# An antibody Fv against a translation initiation factor

The target is a translation initiation factor from the FCB group of bacteria, or possibly one domain of it.

Target sequence: MSKRQSTGEGWSLTTEDFEEPDDEVVSRPPEDQHIRIRKEKRKKGKVVTIVGDVILAKPDMKDLARALRDALGVGGTAREEFIELQGDCQDRARAWLEKNGWRLR

The binder is an antibody Fv, with VH and VL each numbered sequentially.

Starting design: VH: QVQLVQSGAEVKKPGASVKVSCKASGYIFKFSPITWVRQAPGQGLEWMGWIYPINGKTNYAQRLQGRVTMTTDTSTSTAYMELRSLRSDDTAVYYCARYIRVVASGNVAYDQPWGQGTLVTVSS VL: DIQMTQSPSSLSASVGDRVTITCRASQSIDKYLNWYQQKPGKAPKLLISAASILQSGVPSRFSGSGSGTDFTLTISSLQPDDFATYYCQQFYSDPFTFGQGTKLEIK

This is the structural model for those sequences.
């Protein structure tokens, strides 16, 4: 049973900080994911690699992003449903994820 | 570098319990099950069960049901195997191993790497 | 439970020999069989997964084949470093049982 209703820690009730009642994402095991990897072009000729369709709770997403950054030697950022990695590292990201048990599409 | 480092050897009397630890490093601990396997002196490998840290689920060998408990502590990346009501035939080296399933290769699974092993001697 | 029977239980061979070790499952396990090498006093080491997939860092003289119930591990040219006990393990269904092992000794 989720404790989402217990977020009554006395947080501010200003409209700016209002969050919908949270059915916090439950992390799926790596073997139950359907991760999609793609390249995106950005301004000034920059390229990023998107590790998308990731179903992980926020702390777990951050841990995966850190593991990818460390393994691939690139910068990156965890987002709500994907991880953004600097540069075109699609093949390396795919290889690392598969080797570590992450299911890809 | 993925490593599993186990606690040291133990000597126990029949009827006691033992709890072996397995500290993991080099990967995201909660995302791989830990398998436990034992090997009596001069004998083959015996699968004991697994625990998946992500959700605490376990699956134990039927022979050990009721006597074995596997747990994890994700804050320390450590798995534990406790065996109760020890008998002399529980004397063995106890191993932990990282379980990996690779769906892209046709749903292949295996245990690698393994910890260095923990000798538990049960003397009557 | 699925029973895994290895053959032979022990084997003596010379450096340079071709060595074949077999593993038979009591029911079909498709390709879900792994081979491990274990040297005295050490933990097992994965050699081959899914009957035939050679693991990284394992010498190419090792190979595996088979599906269903009959599987083989082959060492094409035996080296001194290959003295060990070899185990098969099925990953088809719980409990993930091991074969009883094959001890490989040099003549």
């Amino acid at each position: 049973m989720s404790k989402r209703q217990s977020t009554g820690e006395g947080w501010s009730l200003t409209t700016e900080d209002f969050e919908e009642p949270d059915d916090e994402v439950v992390s799926r095991p790596p073997e139950d994911q359907h991760i999609r990897i793609r390249k995106e072009k950005r301004k000034k000729g920059k390229v990023v690699t998107i590790v998308g369709d990731v179903i992980l709770a926020k702390p777990d997403m951050k841990d995966l992003a850190r593991a990818l950054r460390d393994a691939l030697g690139v910068g990156g950022t965890a987002r709500e449903e994907f991880i953004e990695l600097q540069g075109d590292c699609q093949d390396r990201a795919r290889a690392w994820l598969e080797k570590n048990g992450w299911r890809l599409r | 570098q993925v490593q599993l480092v186990q606690s040291g050897a133990e000597v126990k009397k029949p009827g006691a319990s033992v709890k072996v630890s397995c500290k993991a490093s080099g990967y995201i601990f909660k995302f791989s099950p830990i398998t436990w396997v034992r090997q009596a002196p001069g004998q083959g490998l015996e699968w004991m069960g697994w625990i998946y840290p992500i959700n605490g689920k376990t699956n134990y060998a039927q022979r050990l049901q009721g006597r074995v408990t596997m747990t994890t502590d994700t804050s320390t990346s450590t798995a534990y195997m406790e065996l109760r009501s020890l008998r002399s035939d529980d004397t063995a080296v106890y191993y932990c191993a990282r379980y990996i399933r690779v769906v892209a290769s046709g749903n292949v699974a295996y245990d690698q790497p393994w910890g260095q092993g923990t000798l538990v001697t049960v003397s009557s | 439970d699925i029973q895994m029977t290895q053959s032979p239980s022990s084997l003596s061979a010379s450096v340079g020999d071709r060595v074949t070790i077999t593993c038979r499952a009591s029911q079909s396990i498709d390709k879900y069989l792994n081979w491990y090498q274990q040297k005295p006093g050490k933990a097992p080491k994965l050699l081959i997964s899914a009957a035939s997939i050679l693991q990284s860092g394992v010498p190419s003289r090792f190979s595996g084949s088979g599906s269903g119930t009959d599987f083989t591990l082959t060492i094409s040219s035996l080296q001194p470093d290959d003295f060990a006990t070899y185990y098969c393990q099925q990953f088809y269904s719980d409990p993930f049982t091991f074969g009883q092992g094959t001890k490989l000794e040099i003549k």

The target site combines a loop from S27 to E31, nearby L56, a helical face from D60 to A67, and a stretch from E98 to R103. All structures and binding outcomes here come from computation, and none from experiment. Each variant is compared with the parent, the best design so far.

## CDR-H2 and CDR-H3

Q: VH Y52 lies against target P29 and E31, hydrogen bonding to E31. How does Y to W at position 52 affect recognition?

A: Predicted recognition suffers. The binder shifts, and the tryptophan meets target W11 and L13 instead. The larger ring probably cannot reproduce tyrosine's fit and hydroxyl bond.

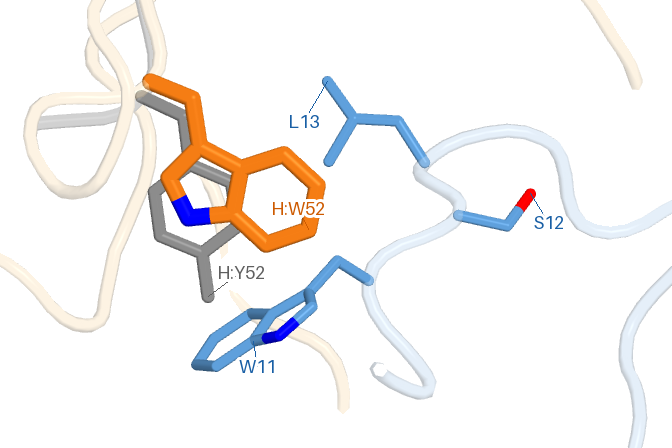
VH Y52W with target W11, S12 and L13; in close-ups the old side chain is gray, the new one orange and target residues blue. Only one of the repeated predictions is pictured each time, with dashes for its possible hydrogen bonds; a bond that most other predictions lack is treated as absent in the text.

Q: VH V102 grazes target E98. True or false: V to I at position 102 would boost affinity.

A: True, predicted affinity rises, and this variant becomes the parent. Isoleucine also brushes target K99. Its extra carbon may fill a little space, though such light contact explains little.

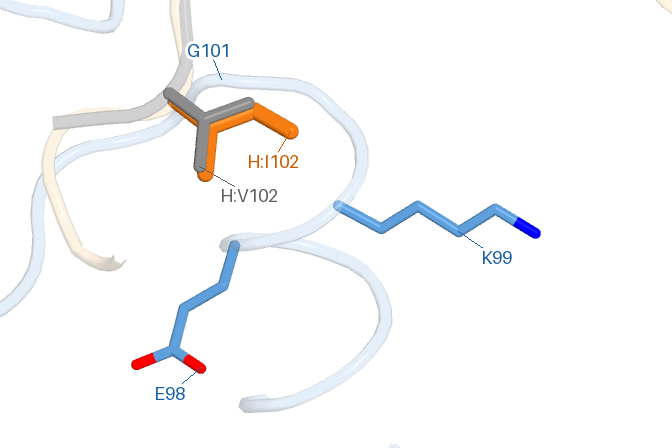
VH V102I with target E98, K99 and G101.

Q: VH Y99 has no lasting contact with the target. Up, down or flat: where does Y to G at position 99 send binding?

A: Down, in the prediction. Glycine makes no lasting contact either, but the binder moves. VH V103 loses target E31, VH A104 trades target E98 for R103, and VH I102 gains target G101. The tyrosine may support the shape of CDR-H3.

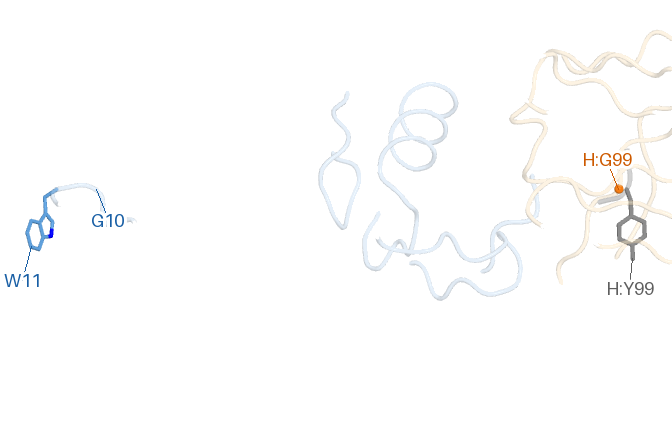
VH Y99G with target G10 and W11.

Q: VH I100 touches target N100, and VH V103 touches target E31 and R103. Suppose I to R at position 100 and V to P at position 103 come together. What happens?

A: Binding is expected to improve, and both replacements enter the parent. The arginine hydrogen bonds to the target K99 backbone, while the proline keeps valine's partners and adds target G101. In the adjusted pose, VH K30 gains a salt bridge to target D63 and VH F31 reaches target L64, while VH I28 loses both. Proline may stiffen the loop, but neither replacement can be credited alone.

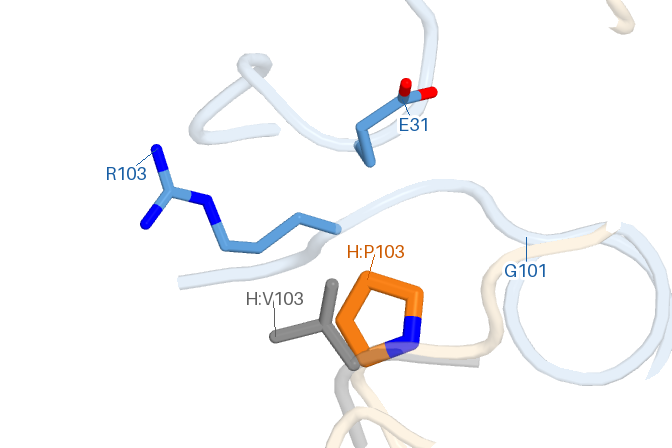
VH V103P with target E31, G101 and R103.

## The CDR-H1 pocket and the loops beside it

Q: VH F31 nestles among target P30, L56, D60, L64 and W102. What does F to W at position 31 do to recognition?

A: Modelled recognition declines. Tryptophan gains target D63 but loses L56 and D60, and the shift separates VH I54 from target P29. The ring seems too bulky for this largely hydrophobic pocket.

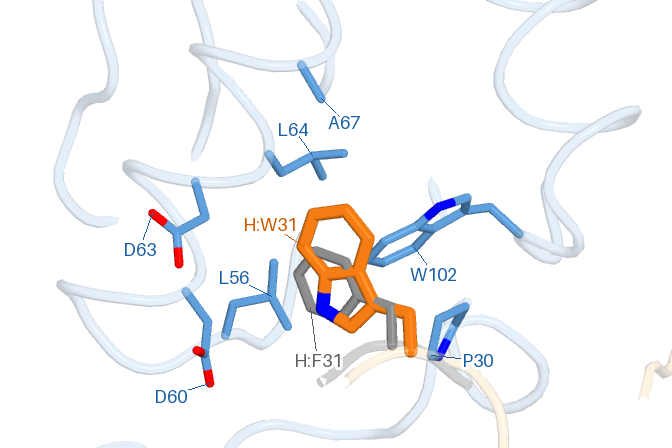
VH F31W with target P30, L56, D60, D63, L64, A67 and W102.

Q: VH I102 lightly touches target E98, K99 and G101. True or false: I to T at position 102 would raise affinity.

A: False; predicted affinity falls sharply. Threonine holds no steady contact, the binder moves, and VH I54 loses target P29. Since isoleucine also beats valine, hydrophobic bulk here may help position the loop.

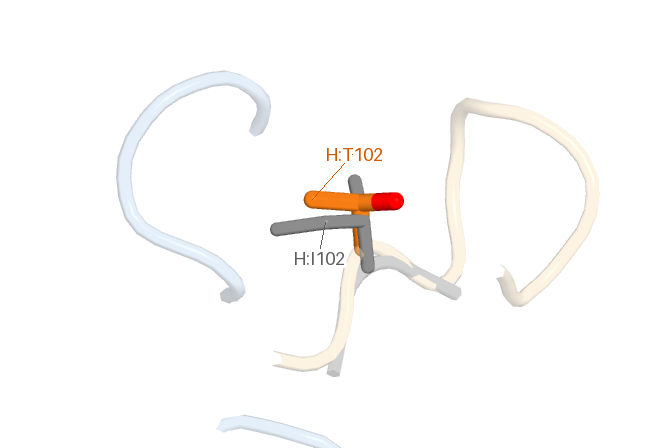
VH I102T, with no target residue near enough to be drawn.

Q: VH F31 still occupies the pocket of target P30, L56, D60, L64 and W102. Is binding up, down or flat with F to Y at position 31?

A: Far down, by prediction. Tyrosine keeps target P30 and W102 and hydrogen bonds to the backbone of D60 and L64, but loses L56. The new bonds apparently do not repay the cost of burying a hydroxyl.

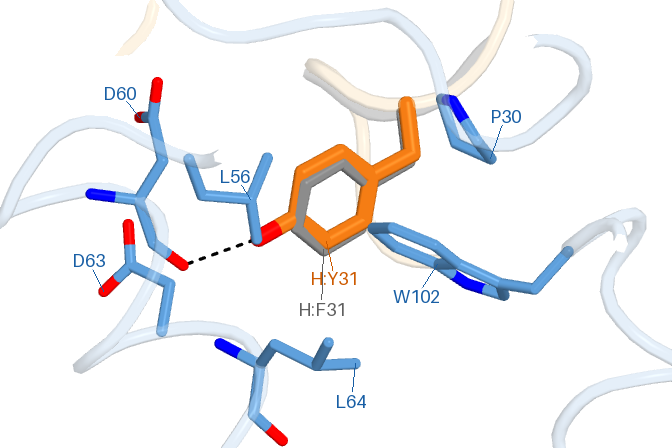
VH F31Y with target P30, L56, D60, D63, L64 and W102.

Q: VH R100 hydrogen bonds to the target K99 backbone. What would follow from R to Y at position 100?

A: Binding is predicted to weaken. Tyrosine keeps that bond, but the binder shifts, with VH R101 losing target E31 and VH I28 gaining target D63. Arginine's charge or flexibility may matter beyond the bond itself.

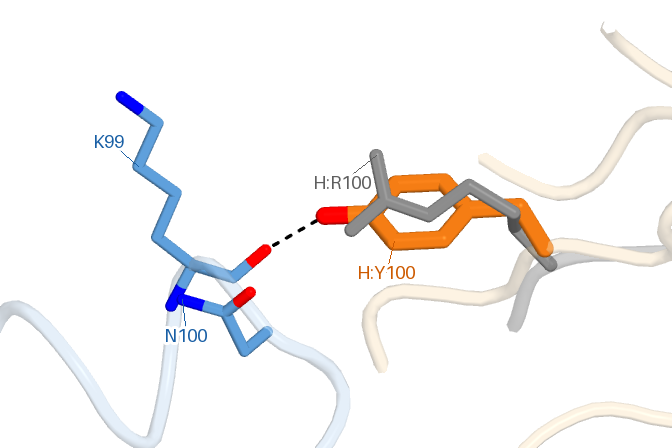
VH R100Y with target K99 and N100.

Q: VH F31 fills its pocket, and VH Y52 contacts target P29 and E31. How does recognition respond to F to W at position 31 plus Y to F at position 52?

A: Predicted recognition suffers badly, and no reliable pose emerges. The tryptophan is already unfavorable alone. Losing the hydroxyl that bonds to target E31 may add to the damage.

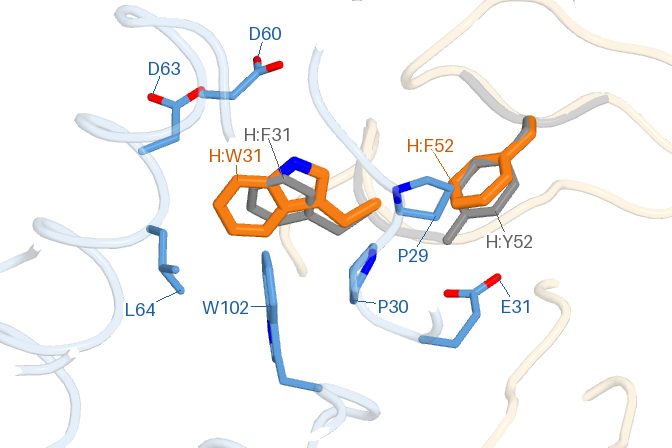
VH F31W and Y52F laid onto the parent's pose, with target P29, P30, E31, D60, D63, L64 and W102.

Q: VH F31 sits in its pocket, and VH A104 rests on target E98. True or false: F to M at position 31 with A to G at position 104 would strengthen binding.

A: False; computed binding is much weaker. Methionine loses target L56 and L64, and glycine makes no stable contact. As the binder moves, VH K30 loses its bridge to target D63, while VH I28 picks up D63 and VL Y92 meets target R4. Reduced packing at either position could be responsible.

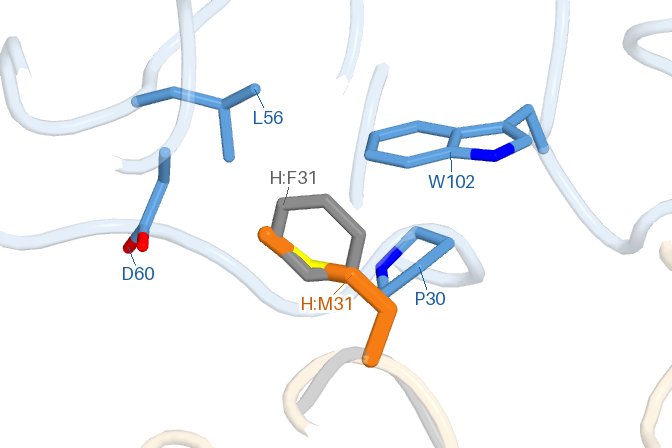
VH F31M with target P30, L56, D60 and W102.

## CDR-H1 beside target D60

Q: VH K30 lies against target D60 and forms salt bridges with D60 and D63. Does K to R at position 30 move binding up, down or neither?

A: Up, according to the prediction, making this the new parent. Arginine retains the packing and bridge with D60 but not the bridge to D63. Its broad charged group may suit D60 better, though the contacts alone do not explain the gain.

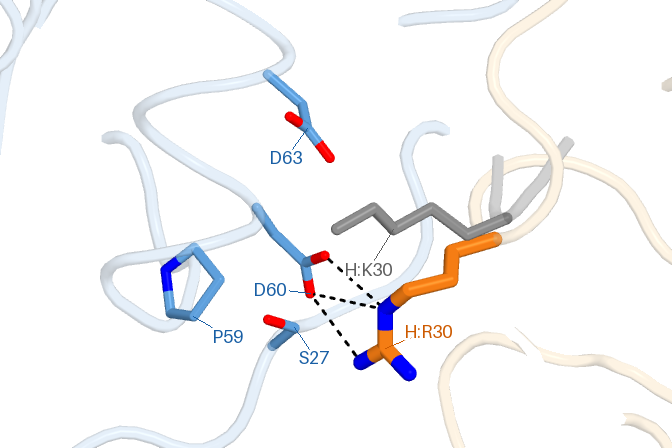
VH K30R with target S27, P59, D60 and D63.

Q: In this parent, VH F31 touches target P30, L56, D60 and W102. Suppose F to V at position 31 is introduced. What happens?

A: Expected binding weakens greatly. Valine reaches only target P30 and W102. The binder slides, bringing VH I28 onto target L64 and A67 and costing VH Y52 its packing against target E31. Valine is probably too short to fill the pocket.

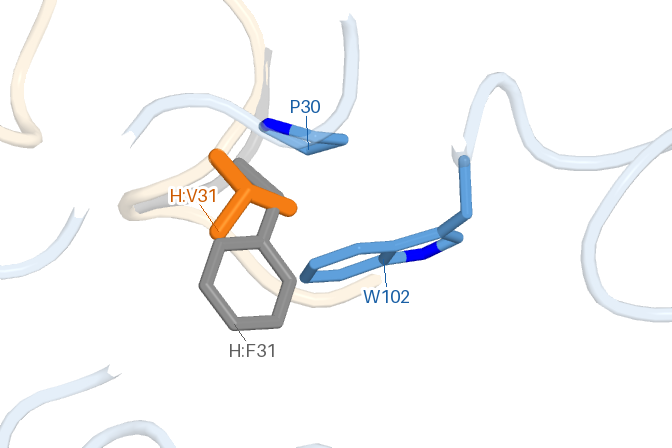
VH F31V with target P30 and W102.

Q: VH R30 leans on target D60 and pairs with its charge. What is the effect of R to H at position 30?

A: Predicted recognition is much poorer. The binder adopts a different pose, with histidine against target P30 and bonded to the target N100 backbone. Shorter and mostly neutral, histidine probably cannot anchor D60 as lysine and arginine do.

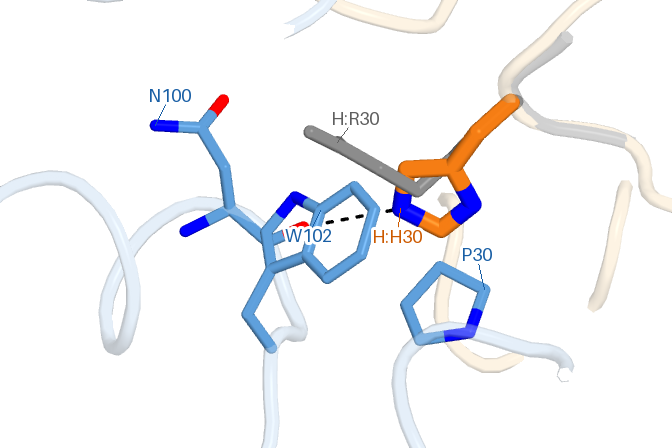
VH R30H with target P30, N100 and W102.

## Around the target loop from S27 to E31

Q: VH Y52 contacts target P29 and E31, and VH I102 skims target E98, K99 and G101. True or false: Y to V at position 52 with I to D at position 102 would boost affinity.

A: False; predicted affinity drops steeply, and the binder has no dependable placement. Valine lacks the ring and hydroxyl, while aspartate puts negative charge near target E98. Either could contribute.

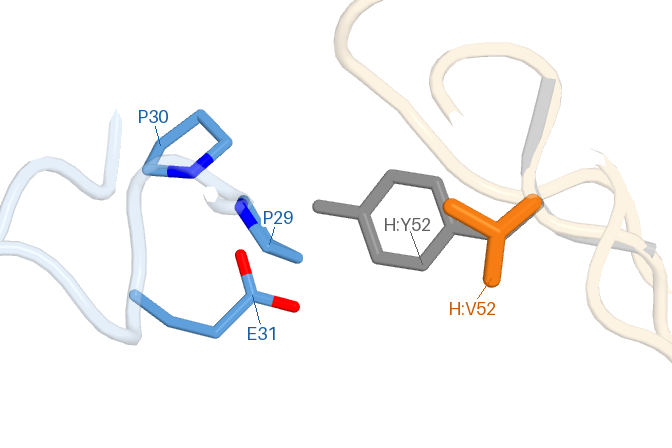
VH Y52V laid onto the parent's pose, with target P29, P30 and E31.

Q: VH I54 rests against target S27 and P29. Is binding up, down or flat after I to F at position 54?

A: Well down, as modelled. Phenylalanine adds target R28, and the displaced binder gains contacts from VH I28 to target L64 and A67 and from VH F31 to target P29. However, VH Y52 loses target E31, and VH R30 no longer packs against target D60. The ring seems to push more valuable contacts apart.

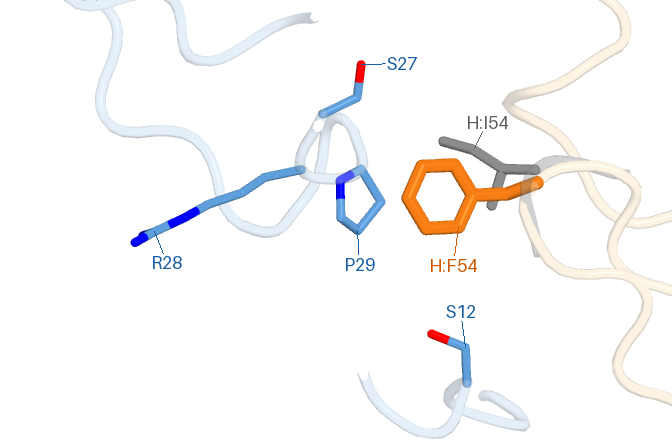
VH I54F with target S12, S27, R28 and P29.

Q: VH P103 fits against target E31, G101 and R103. What would P to R at position 103 do?

A: Binding is expected to weaken severely. Of those partners, only target R103 remains, and the binder shifts so that VH P33, W50 and Y99 meet target L13. A long, positive side chain probably suits this spot beside a target arginine less well than compact valine or proline.

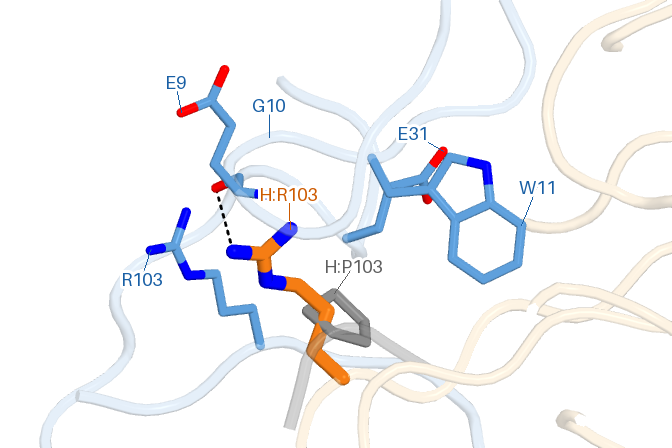
VH P103R with target E9, G10, W11, E31 and R103.

Q: VH Y52 touches target P29 and E31, and VH I54 touches target S27 and P29. How is recognition affected by Y to G at position 52 with I to P at position 54?

A: Predicted recognition deteriorates greatly, leaving no trustworthy pose. The pair removes both side chains flanking target P29 and may distort CDR-H2, but their effects cannot be separated.

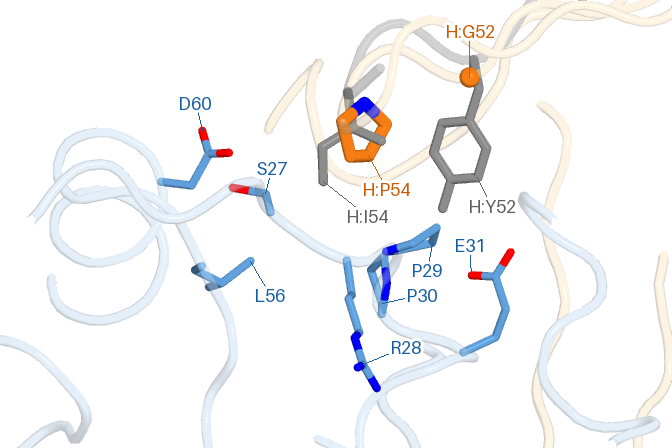
VH Y52G and I54P with target S27, R28, P29, P30, E31, L56 and D60.

## What this target wants

The best design carries VH K30R, I100R, V102I and V103P. It is predicted to bind far better than the starting design, with a confidently modelled interface.

Final design: VH: QVQLVQSGAEVKKPGASVKVSCKASGYIFRFSPITWVRQAPGQGLEWMGWIYPINGKTNYAQRLQGRVTMTTDTSTSTAYMELRSLRSDDTAVYYCARYRRIPASGNVAYDQPWGQGTLVTVSS VL: DIQMTQSPSSLSASVGDRVTITCRASQSIDKYLNWYQQKPGKAPKLLISAASILQSGVPSRFSGSGSGTDFTLTISSLQPDDFATYYCQQFYSDPFTFGQGTKLEIK

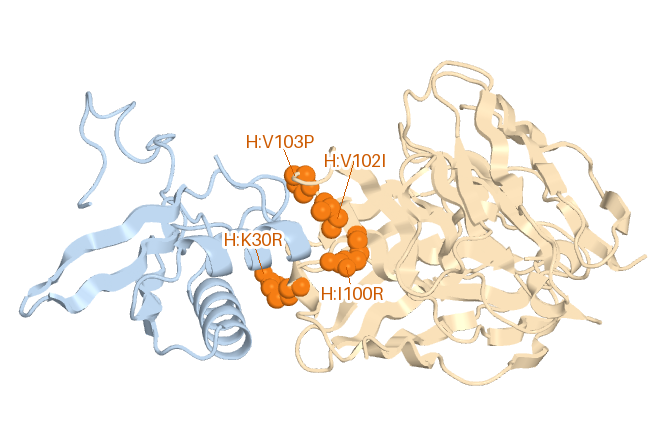
The final complex, with the target pale blue, the binder pale orange and side chains that differ from the start as orange spheres.

VH carries the interface. In CDR-H1, the predictions favor arginine at position 30 to pair with target D60, and phenylalanine at 31 to fill the pocket of target P30, L56, D60 and W102. In CDR-H2, they favor tyrosine at 52, bonded to target E31, and isoleucine at 54 against target S27 and P29.

In CDR-H3, they favor arginine at 100 for the target K99 backbone, together with compact proline at 103. Tyrosine at 99 and isoleucine at 102 are preferred despite little direct contact. VH I28, R101 and A104 complete the interface at target D63, E31 and E98 respectively.

The predictions argue against larger, smaller or more polar residues at VH 31, and against bulkier ones at 52 and 54. They also disfavor losing the positive charge at 30 or 100, glycine at 99, a polar residue at 102 and arginine at 103. New contacts tend not to help when they displace the established ones.